The target is a DUF6894 domain-containing protein from Bradyrhizobium, and the sequence used may be a single domain of it. The site spans a helix, the strands beside it and nearby loops, with acidic side chains around a hydrophobic patch. The binder is an antibody Fv, numbered sequentially along each chain.

Target: MPRFYFDLRDGDKLAVDEEGLELPDIGAVQAEAAISLADMARDAVHSTPLVRNGHRMAIEVRDDAGPVMQVRFSFEVETRKH

Starting design: VH: QVQLQESGPGLVAPSQSLSITCTVSGFSFTDYDFNWVRQPPGKGLEWLGMILRNGKRSYNSALKSRLSISKDNSKSQVFLKMNSLHTDDTARYYCARERYLIMDYWGQGTTLTVSS VL: DIVLTQSPASLSASVGETVTITCRASGNIDGNLAWYQQKQGKSPQLLVYSASNLADGVPSRFSGSGSGTQYSLKINSLQPEDFGSYYCQHYDLISSTFGGGTKLEIK

Structure prediction before any mutation:
């Protein structure tokens, strides 16, 4: 099975995945990245005062040939008046 | 009841490797992230690294070349490995459960002494 | 990398007094700061997260405040059990760092 590396992005900081994970196809890769990002976002919302204050969160996926995909978190609050 | 228990070799010679095991109980192991923190005698806390619930890792940049964190979901265990030990690595080593980016439960720690 | 500087490094105070411990960050951390208490011979315990939110079971005499690069932990009406060391922590999704600590002695 191909091996994919899931780098964790938080703003300017990057945690490089040096071990990777063997997955059968791109659908499995996307699911893994999306689940990981959802977990990160849930934790950040609970314990950070301003989730949308310019902090960027992403999972940056690569294989031996280079970049494969990125999954990004975007949080917007629109306040409305009557 | 949430419990984390560290176990390690106690005494190790310089240039050798450290392996410490954190065994946990009282909660669903796969739902949480885990951190390793050390404390040299009489000094402050130093973050070593973490393993996320999905198995991804992040390390203290100053120690990254010597650290490896892993886990075994079936045994509810987290592992810390540190290579090329120095006497400066003498410390109490803690594992801590992370929920919502914060360390809400800590083990009692295990002491490592690096000495000839 | 963010560096946290705690002050004072140590202080002594009497039971019933109010003390404030400060934590200064080398850059804006947007309130992503926690406080831990460590009694001698024990593991650290979480007191405050998100700069000002008390963890469950923490007495209301503890309070956290601050924004940007400057943060404080305030202990009103000190009790004998408050003796120990206090650490601030900056956290984000993939990293953590601790301040140097403040040792609180009760006299």
């Amino acid at each position: 099975m191909p091996r994919f590396y899931f780098d964790l992005r938080d703003g300017d900081k990057l945690a490089v995945d040096e071990e990777g994970l063997e997955l059968p196809d791109i659908g499995a890769v996307q699911a893994e990245a999306a689940i990981s990002l959802a977990d990160m976002a849930r934790d950040a919302v609970h314990s950070t005062p301003l989730v949308r204050n310019g902090h960027r969160m992403a999972i940056e996926v690569r294989d031996d040939a280079g970049p494969v995909m990125q999954v990004r978190f975007s949080f917007e609050v629109e306040t409305r008046k009557h | 009841q949430v419990q984390l228990q560290e176990s390690g070799p106690g005494l190790v010679a310089p240039s050798q490797s450290l392996s410490i095991t954190c065994t946990v109980s009282g909660f669903s192991f796969t739902d949480y992230d885990f951190n390793w923190v050390r404390q040299p005698p009489g000094k402050g806390l130093e973050w070593l690294g973490m393993i996320l619930r999905n198995g991804k890792r992040s390390y203290n940049s100053a120690l990254k070349s010597r650290l490896s964190i892993s886990k075994d979901n079936s045994k509810s265990q987290v592992f810390l490995k540190m290579n090329s030990l120095h006497t400066d690595d003498t410390a109490r080593y803690y594992c801590a459960r992370e929920r919502y980016l914060i360390m809400d439960y800590w083990g009692q720690g295990t002491t490592l002494t690096v000495s000839s | 990398d963010i560096v946290l500087t705690q002050s004072p490094a140590s202080l002594s105070a009497s039971v019933g007094e109010t003390v404030t411990i400060t934590c200064r960050a080398s850059g804006n951390i947007d309130g992503n700061l926690a406080w831990y208490q460590q009694k001698q011979g024990k593991s650290p315990q979480l007191l405050v997260y998100s700069a000002s939110n008390l963890a469950d079971g923490v007495p209301s005499r503890f309070s956290g405040s601050g924004s940007g690069t400057q943060y404080s932990l305030k202990i009103n009406s000190l009790q004998p059990e408050d003796f120990g060391s206090y650490y601030c922590q900056h956290y984000d999704l993939i990293s953590s760092t601790f301040g140097g600590g403040t040792k609180l002695e009760i006299k």

At the start, light-chain L93 and I94 cover the patch, which includes target L8, A15, M40 and A44. Heavy-chain R53, K56 and R57 form salt bridges with target D43, E32 and E19 respectively, while heavy-chain Y100 and light-chain Y91 meet target S47.

Every structure and outcome here comes from a computer model's reading of the interface, with nothing measured at the bench. Each round mutates the incumbent, the best design so far, and is compared with it.

## Round 1: light-chain N32→D

With light-chain N32→D, predicted affinity is about unchanged. The asparagine, in CDR-L1, only grazes target S47, T48 and P49. The aspartate forms a salt bridge with target K13 in a shifted pose, but heavy-chain K56 loses its bridge to target E32. Gains and losses may cancel, and the starting design remains the incumbent.

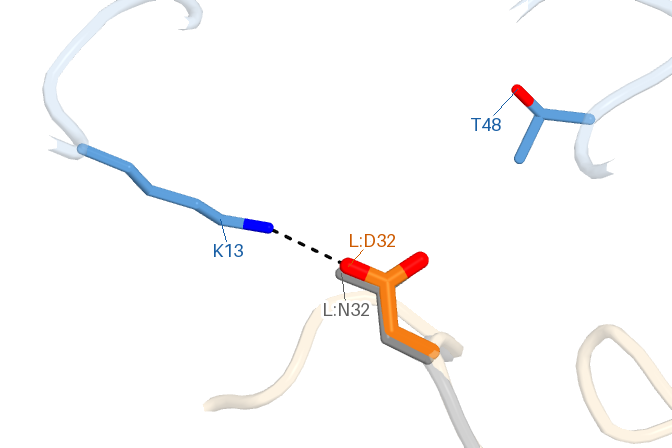
Light-chain N32→D near target K13 and T48, with the old binder laid onto the new pose, the old side chain gray, the new one orange and target residues blue. The close-ups each come from a single predicted structure, whose polar contacts are dashed; the text counts only contacts that most of the models share.

## Round 2: heavy-chain R57→Q + light-chain G31→D

Heavy-chain R57→Q + light-chain G31→D underperforms in silico. The arginine had paired with target E19, and the glycine lay at the edge of target P49. The model cannot place the mutant reliably, so its contacts are unknown. Removing a positive charge and adding a negative one may suit this acidic target poorly, but neither mutation can be singled out. Both are dropped.

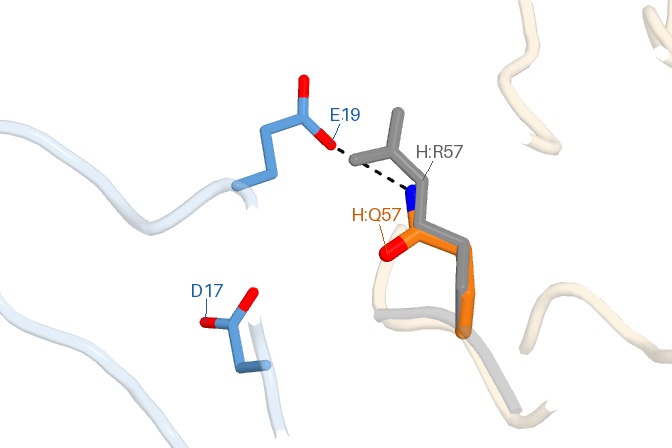
Heavy-chain R57→Q, with target D17 and E19.

## Round 3: light-chain N32→S + S95→D

Light-chain N32→S + S95→D leaves predicted binding much as it was. Serine at 32 stays as marginal as the asparagine, brushing target T48 and P49. At 95, a hydrogen bond to target K13 becomes a salt bridge. Light-chain D92 already pairs with that lysine, so another acid may add little. The incumbent stays.

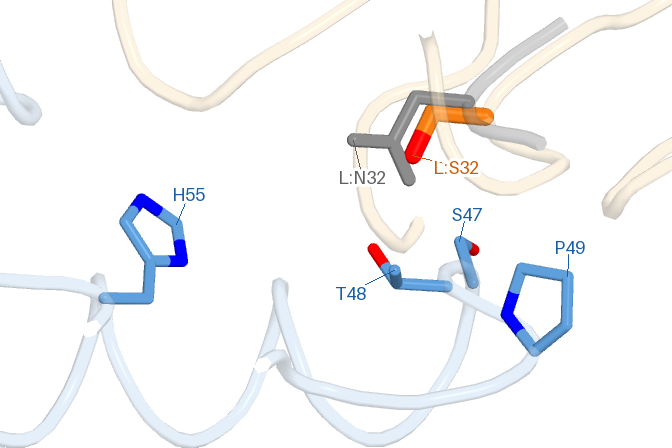
Light-chain N32→S, with target S47, T48, P49 and H55.

## Round 4: heavy-chain K56→P + light-chain N32→D

The design with heavy-chain K56→P + light-chain N32→D is predicted to bind far more tightly. The lysine had lain against target F6 and L8 and reached target E32, whereas the proline rests on target A15. Next door, heavy-chain R57 gains a backbone-to-backbone hydrogen bond with target V16 and a salt bridge to target E18. Light-chain D32 now touches target T48 and pairs with target R52.

Proline restricts the backbone and may hold CDR-H2 in a shape that fits the target strand. The aspartate alone made no difference in round 1, so the proline appears necessary, though it is never tested alone. Both mutations enter the incumbent.

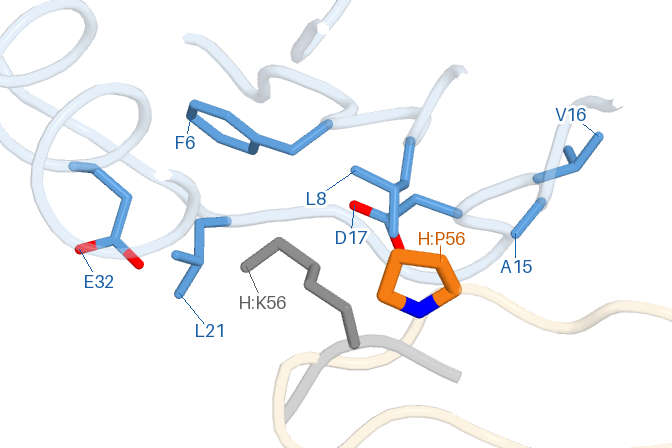
Heavy-chain K56→P, with target F6, L8, A15, V16, D17, L21 and E32.

## Round 5: heavy-chain I102→L

Predicted affinity rises with heavy-chain I102→L. Both side chains make only glancing contact with target S47, and heavy-chain L52 loses its contact with target L8, so the contacts do not explain the gain. The leucine is carried forward.

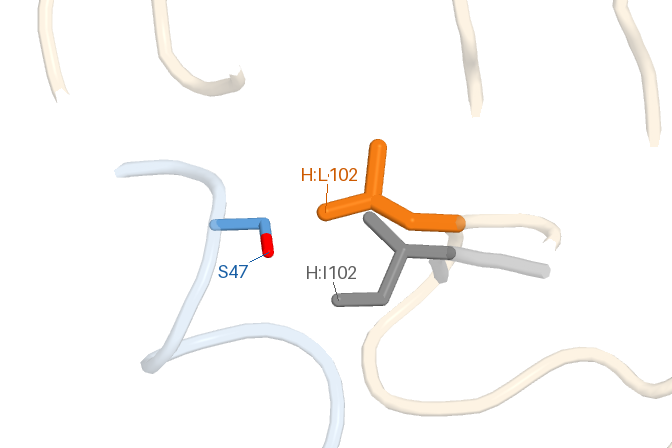
Heavy-chain I102→L, with target S47.

## Round 6: heavy-chain R57→L + L102→I

Heavy-chain R57→L + L102→I performs on a par with the incumbent in silico. Leucine at 57 gives up the salt bridges to target E18 and E19, yet keeps the backbone hydrogen bond to target V16 and still lies against E18. Position 102 reverts to isoleucine and remains peripheral. The backbone contact at 57 may matter more than the charge, although the two mutations could mask each other. Neither is kept.

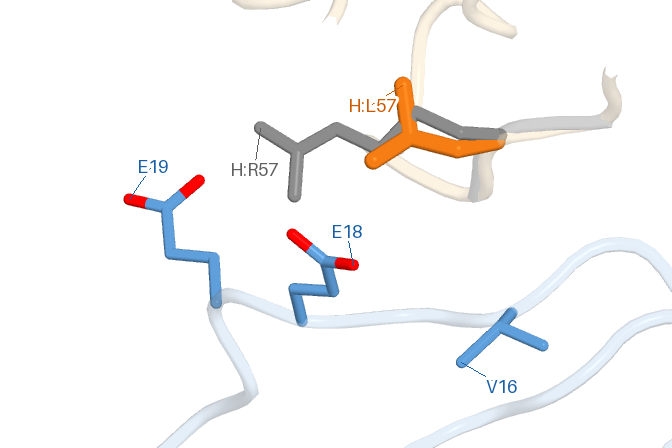
Heavy-chain R57→L, with target V16, E18 and E19.

## Round 7: light-chain D32→Q

Light-chain D32→Q is predicted to bind more weakly. In the incumbent, the aspartate hydrogen-bonds to target T48 and N53 and forms a salt bridge with target R52. The longer, neutral glutamine merely leans on T48, and light-chain D30 also loses its backbone hydrogen bond to R52. This lone mutation suggests that a short carboxylate anchors CDR-L1 here, and the aspartate stays.

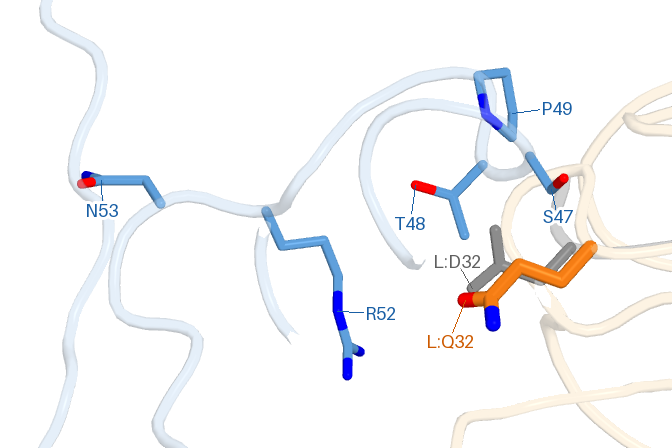
Light-chain D32→Q, with target S47, T48, P49, R52 and N53.

## Round 8: heavy-chain Y100→L + light-chain D32→V

Predicted affinity falls with heavy-chain Y100→L + light-chain D32→V. Leucine preserves the tyrosine's contacts with target D43 and H46 and its backbone hydrogen bond to target S47. Valine touches target T48 but cannot replace the aspartate's polar bonds, and the backbone bonds from light-chain D30 to target R52 and light-chain L93 to target D10 disappear. Round 7 makes the valine the likelier cause, without clearing the leucine. The incumbent is unchanged.

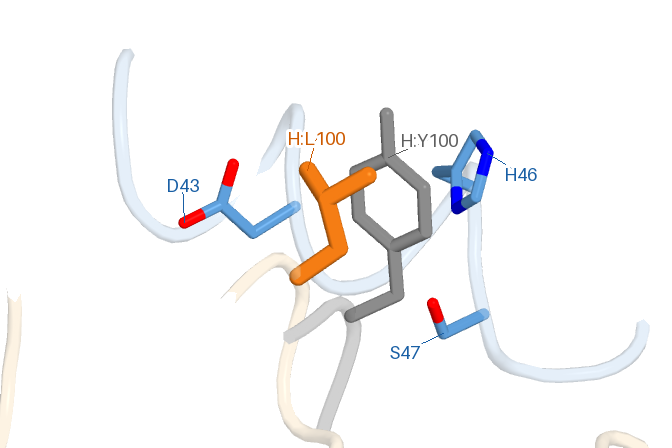
Heavy-chain Y100→L, with target D43, H46 and S47.

## Round 9: heavy-chain G55→D + S58→T

Heavy-chain G55→D + S58→T underperforms by a wide margin in silico. The glycine had skimmed target V16, and the aspartate skims target L21 instead. Threonine adds target L8 to the serine's contact with target A15. However, the pose shifts: heavy-chain P56 leaves target A15 and D17, and heavy-chain R57 loses its backbone bond to V16. The turn may need glycine's flexibility, or position 58 may lack room for a branched side chain. Both mutations are discarded.

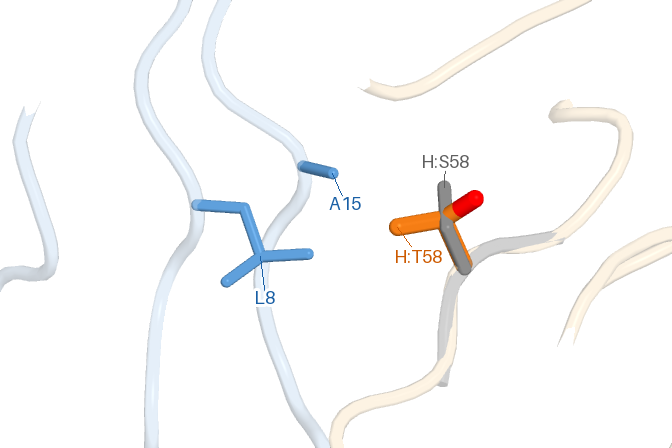
Heavy-chain S58→T near target L8 and A15, with the old binder laid onto the new pose.

## Round 10: heavy-chain L101→M + light-chain D32→Y

With heavy-chain L101→M + light-chain D32→Y, binding is predicted to be much weaker. Methionine keeps the leucine's contact with target A44 and also reaches target S47. Tyrosine lies against target T48 and P49 and hydrogen-bonds to target H55, but the aspartate's bonds to target T48, R52 and N53 are gone, as is light-chain D30's backbone bond to R52. The new contacts seem a poor trade for that network, though the methionine may share the cost. Neither mutation is retained.

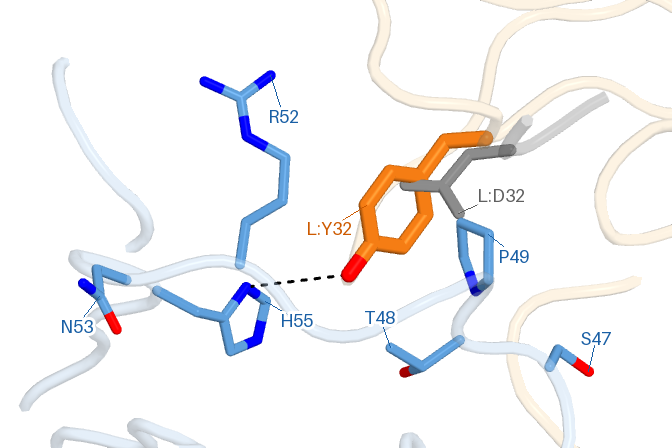
Light-chain D32→Y, with target S47, T48, P49, R52, N53 and H55.

## Round 11: light-chain D30→Y

Light-chain D30→Y makes no clear difference to predicted affinity. The salt bridge from this position to target R52 is lost, along with light-chain D32's hydrogen bond to target N53. Tyrosine still rests against R52 and keeps the backbone hydrogen bond to it, which suggests that the charge at 30 is dispensable. The incumbent stands.

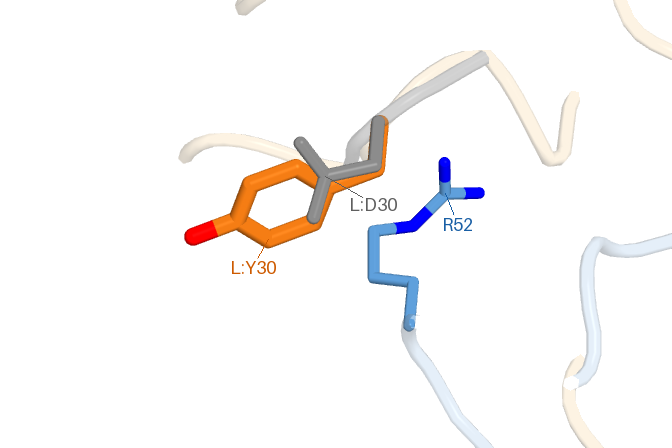
Light-chain D30→Y, with target R52.

## Round 12: heavy-chain D33→T + L52→A

Heavy-chain D33→T + L52→A outperforms the incumbent in silico. Neither residue at 33 has a lasting target contact. At 52, the leucine had touched target M40, while the alanine only grazes target L8. The gains appear nearby, as heavy-chain R53, P56 and L101 settle against target D39, L8 and D43 respectively.

A smaller residue at 52 may let the loops sit closer, and threonine removes an acid that lay near target D43 in some earlier poses. Their contributions cannot be separated, and both are carried forward.

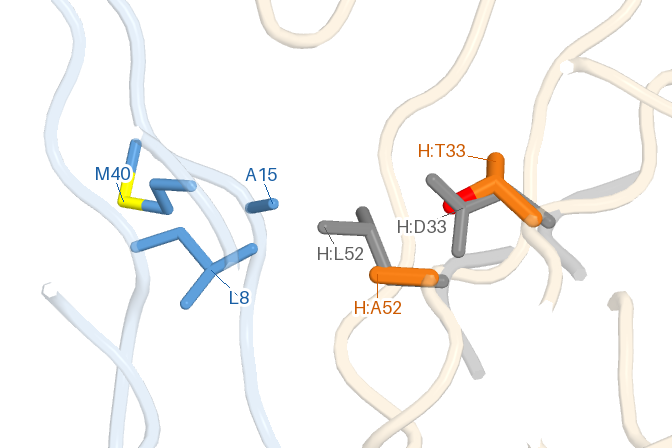
Heavy-chain L52→A + D33→T, with target L8, A15 and M40.

## Round 13: light-chain D30→Q

Predicted affinity holds steady with light-chain D30→Q. Glutamine exchanges the salt bridge to target R52 for a hydrogen bond, while the packing and backbone bond persist. As in round 11, the backbone contact seems to count for more than the side chain. The incumbent keeps its aspartate.

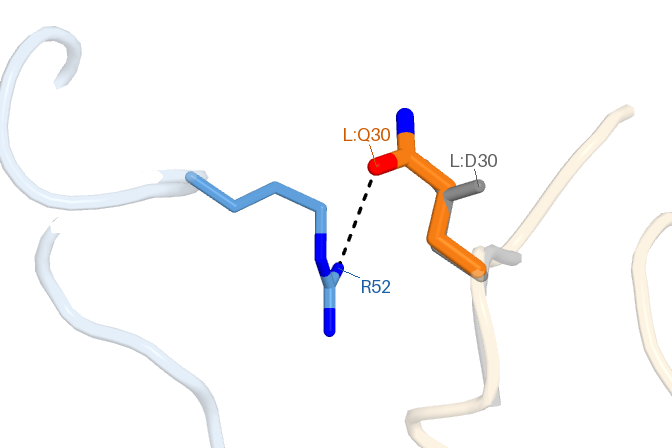
Light-chain D30→Q, with target R52.

## Round 14: heavy-chain Y100→H + light-chain Y91→L

Predicted affinity falls sharply with heavy-chain Y100→H + light-chain Y91→L. Both tyrosines had hydrogen-bonded with target S47. Histidine retains only the contact with target H46, losing target D43 and S47, and leucine makes no stable contact. Light-chain D30 and D32 also lose hydrogen bonds to target R52 and N53 respectively. Releasing S47 may loosen the whole adjoining loop, but the loss cannot be assigned to either mutation alone. Both tyrosines stay.

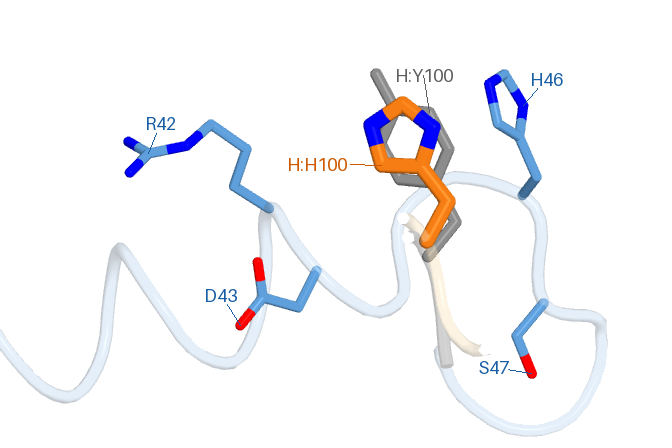
Heavy-chain Y100→H, with target R42, D43, H46 and S47.

## Round 15: heavy-chain S58→R + light-chain D32→E

Heavy-chain S58→R + light-chain D32→E is predicted to bind far more weakly. Arginine reaches target L8 as well as the serine's partner, target A15, but the pose shifts and heavy-chain P56 comes away from target L8, A15 and D17. Glutamate keeps the aspartate's charge yet only touches target T48, with no bond to target R52 or N53. Crowding at 58 and excess length at 32 are both plausible causes. Neither mutation is adopted.

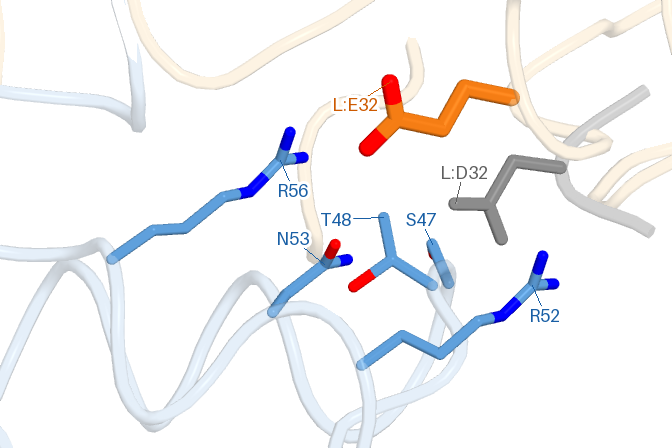
Light-chain D32→E, with target S47, T48, R52, N53 and R56.

## What the target favors

The best design is the incumbent from round 12, carrying heavy-chain D33→T + L52→A + K56→P + I102→L and light-chain N32→D. It is predicted to bind far more tightly than the starting design, and its interface is modelled with confidence.

Final design: VH: QVQLQESGPGLVAPSQSLSITCTVSGFSFTDYTFNWVRQPPGKGLEWLGMIARNGPRSYNSALKSRLSISKDNSKSQVFLKMNSLHTDDTARYYCARERYLLMDYWGQGTTLTVSS VL: DIVLTQSPASLSASVGETVTITCRASGNIDGDLAWYQQKQGKSPQLLVYSASNLADGVPSRFSGSGSGTQYSLKINSLQPEDFGSYYCQHYDLISSTFGGGTKLEIK

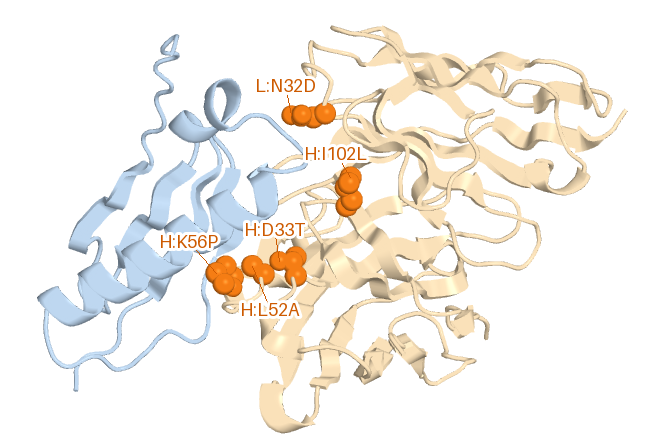
The whole final complex, with the target pale blue, the binder pale orange and the side chains that differ from the start as orange spheres.

The predictions favor a compact CDR-H2 against the target strand, with heavy-chain P56 on target L8, A15 and D17 and the backbone of heavy-chain 57 bonded to target V16. Once the proline is present, they favor aspartate at light-chain 32, short and charged enough to engage target T48, R52 and N53 together. Every design that replaces it there underperforms in silico. Light-chain 30 is more permissive, accepting tyrosine or glutamine with its backbone bond to target R52 intact.

Around target S47, the predictions favor keeping heavy-chain Y100 and light-chain Y91. They also prefer leucine at heavy-chain 102, and threonine at heavy-chain 33 together with alanine at 52. Light-chain L93 and I94 cover the hydrophobic patch, and heavy-chain R53 pairs with target D43, though none of these three is tested by mutation.

The changes to avoid, on these predictions, are longer or hydrophobic residues at light-chain 32 and, less certainly because they come only in pairs, larger residues at heavy-chain 55 and 58. Added side-chain contacts appear to be worth little when they cost the backbone hydrogen bonds that hold the loops against the target.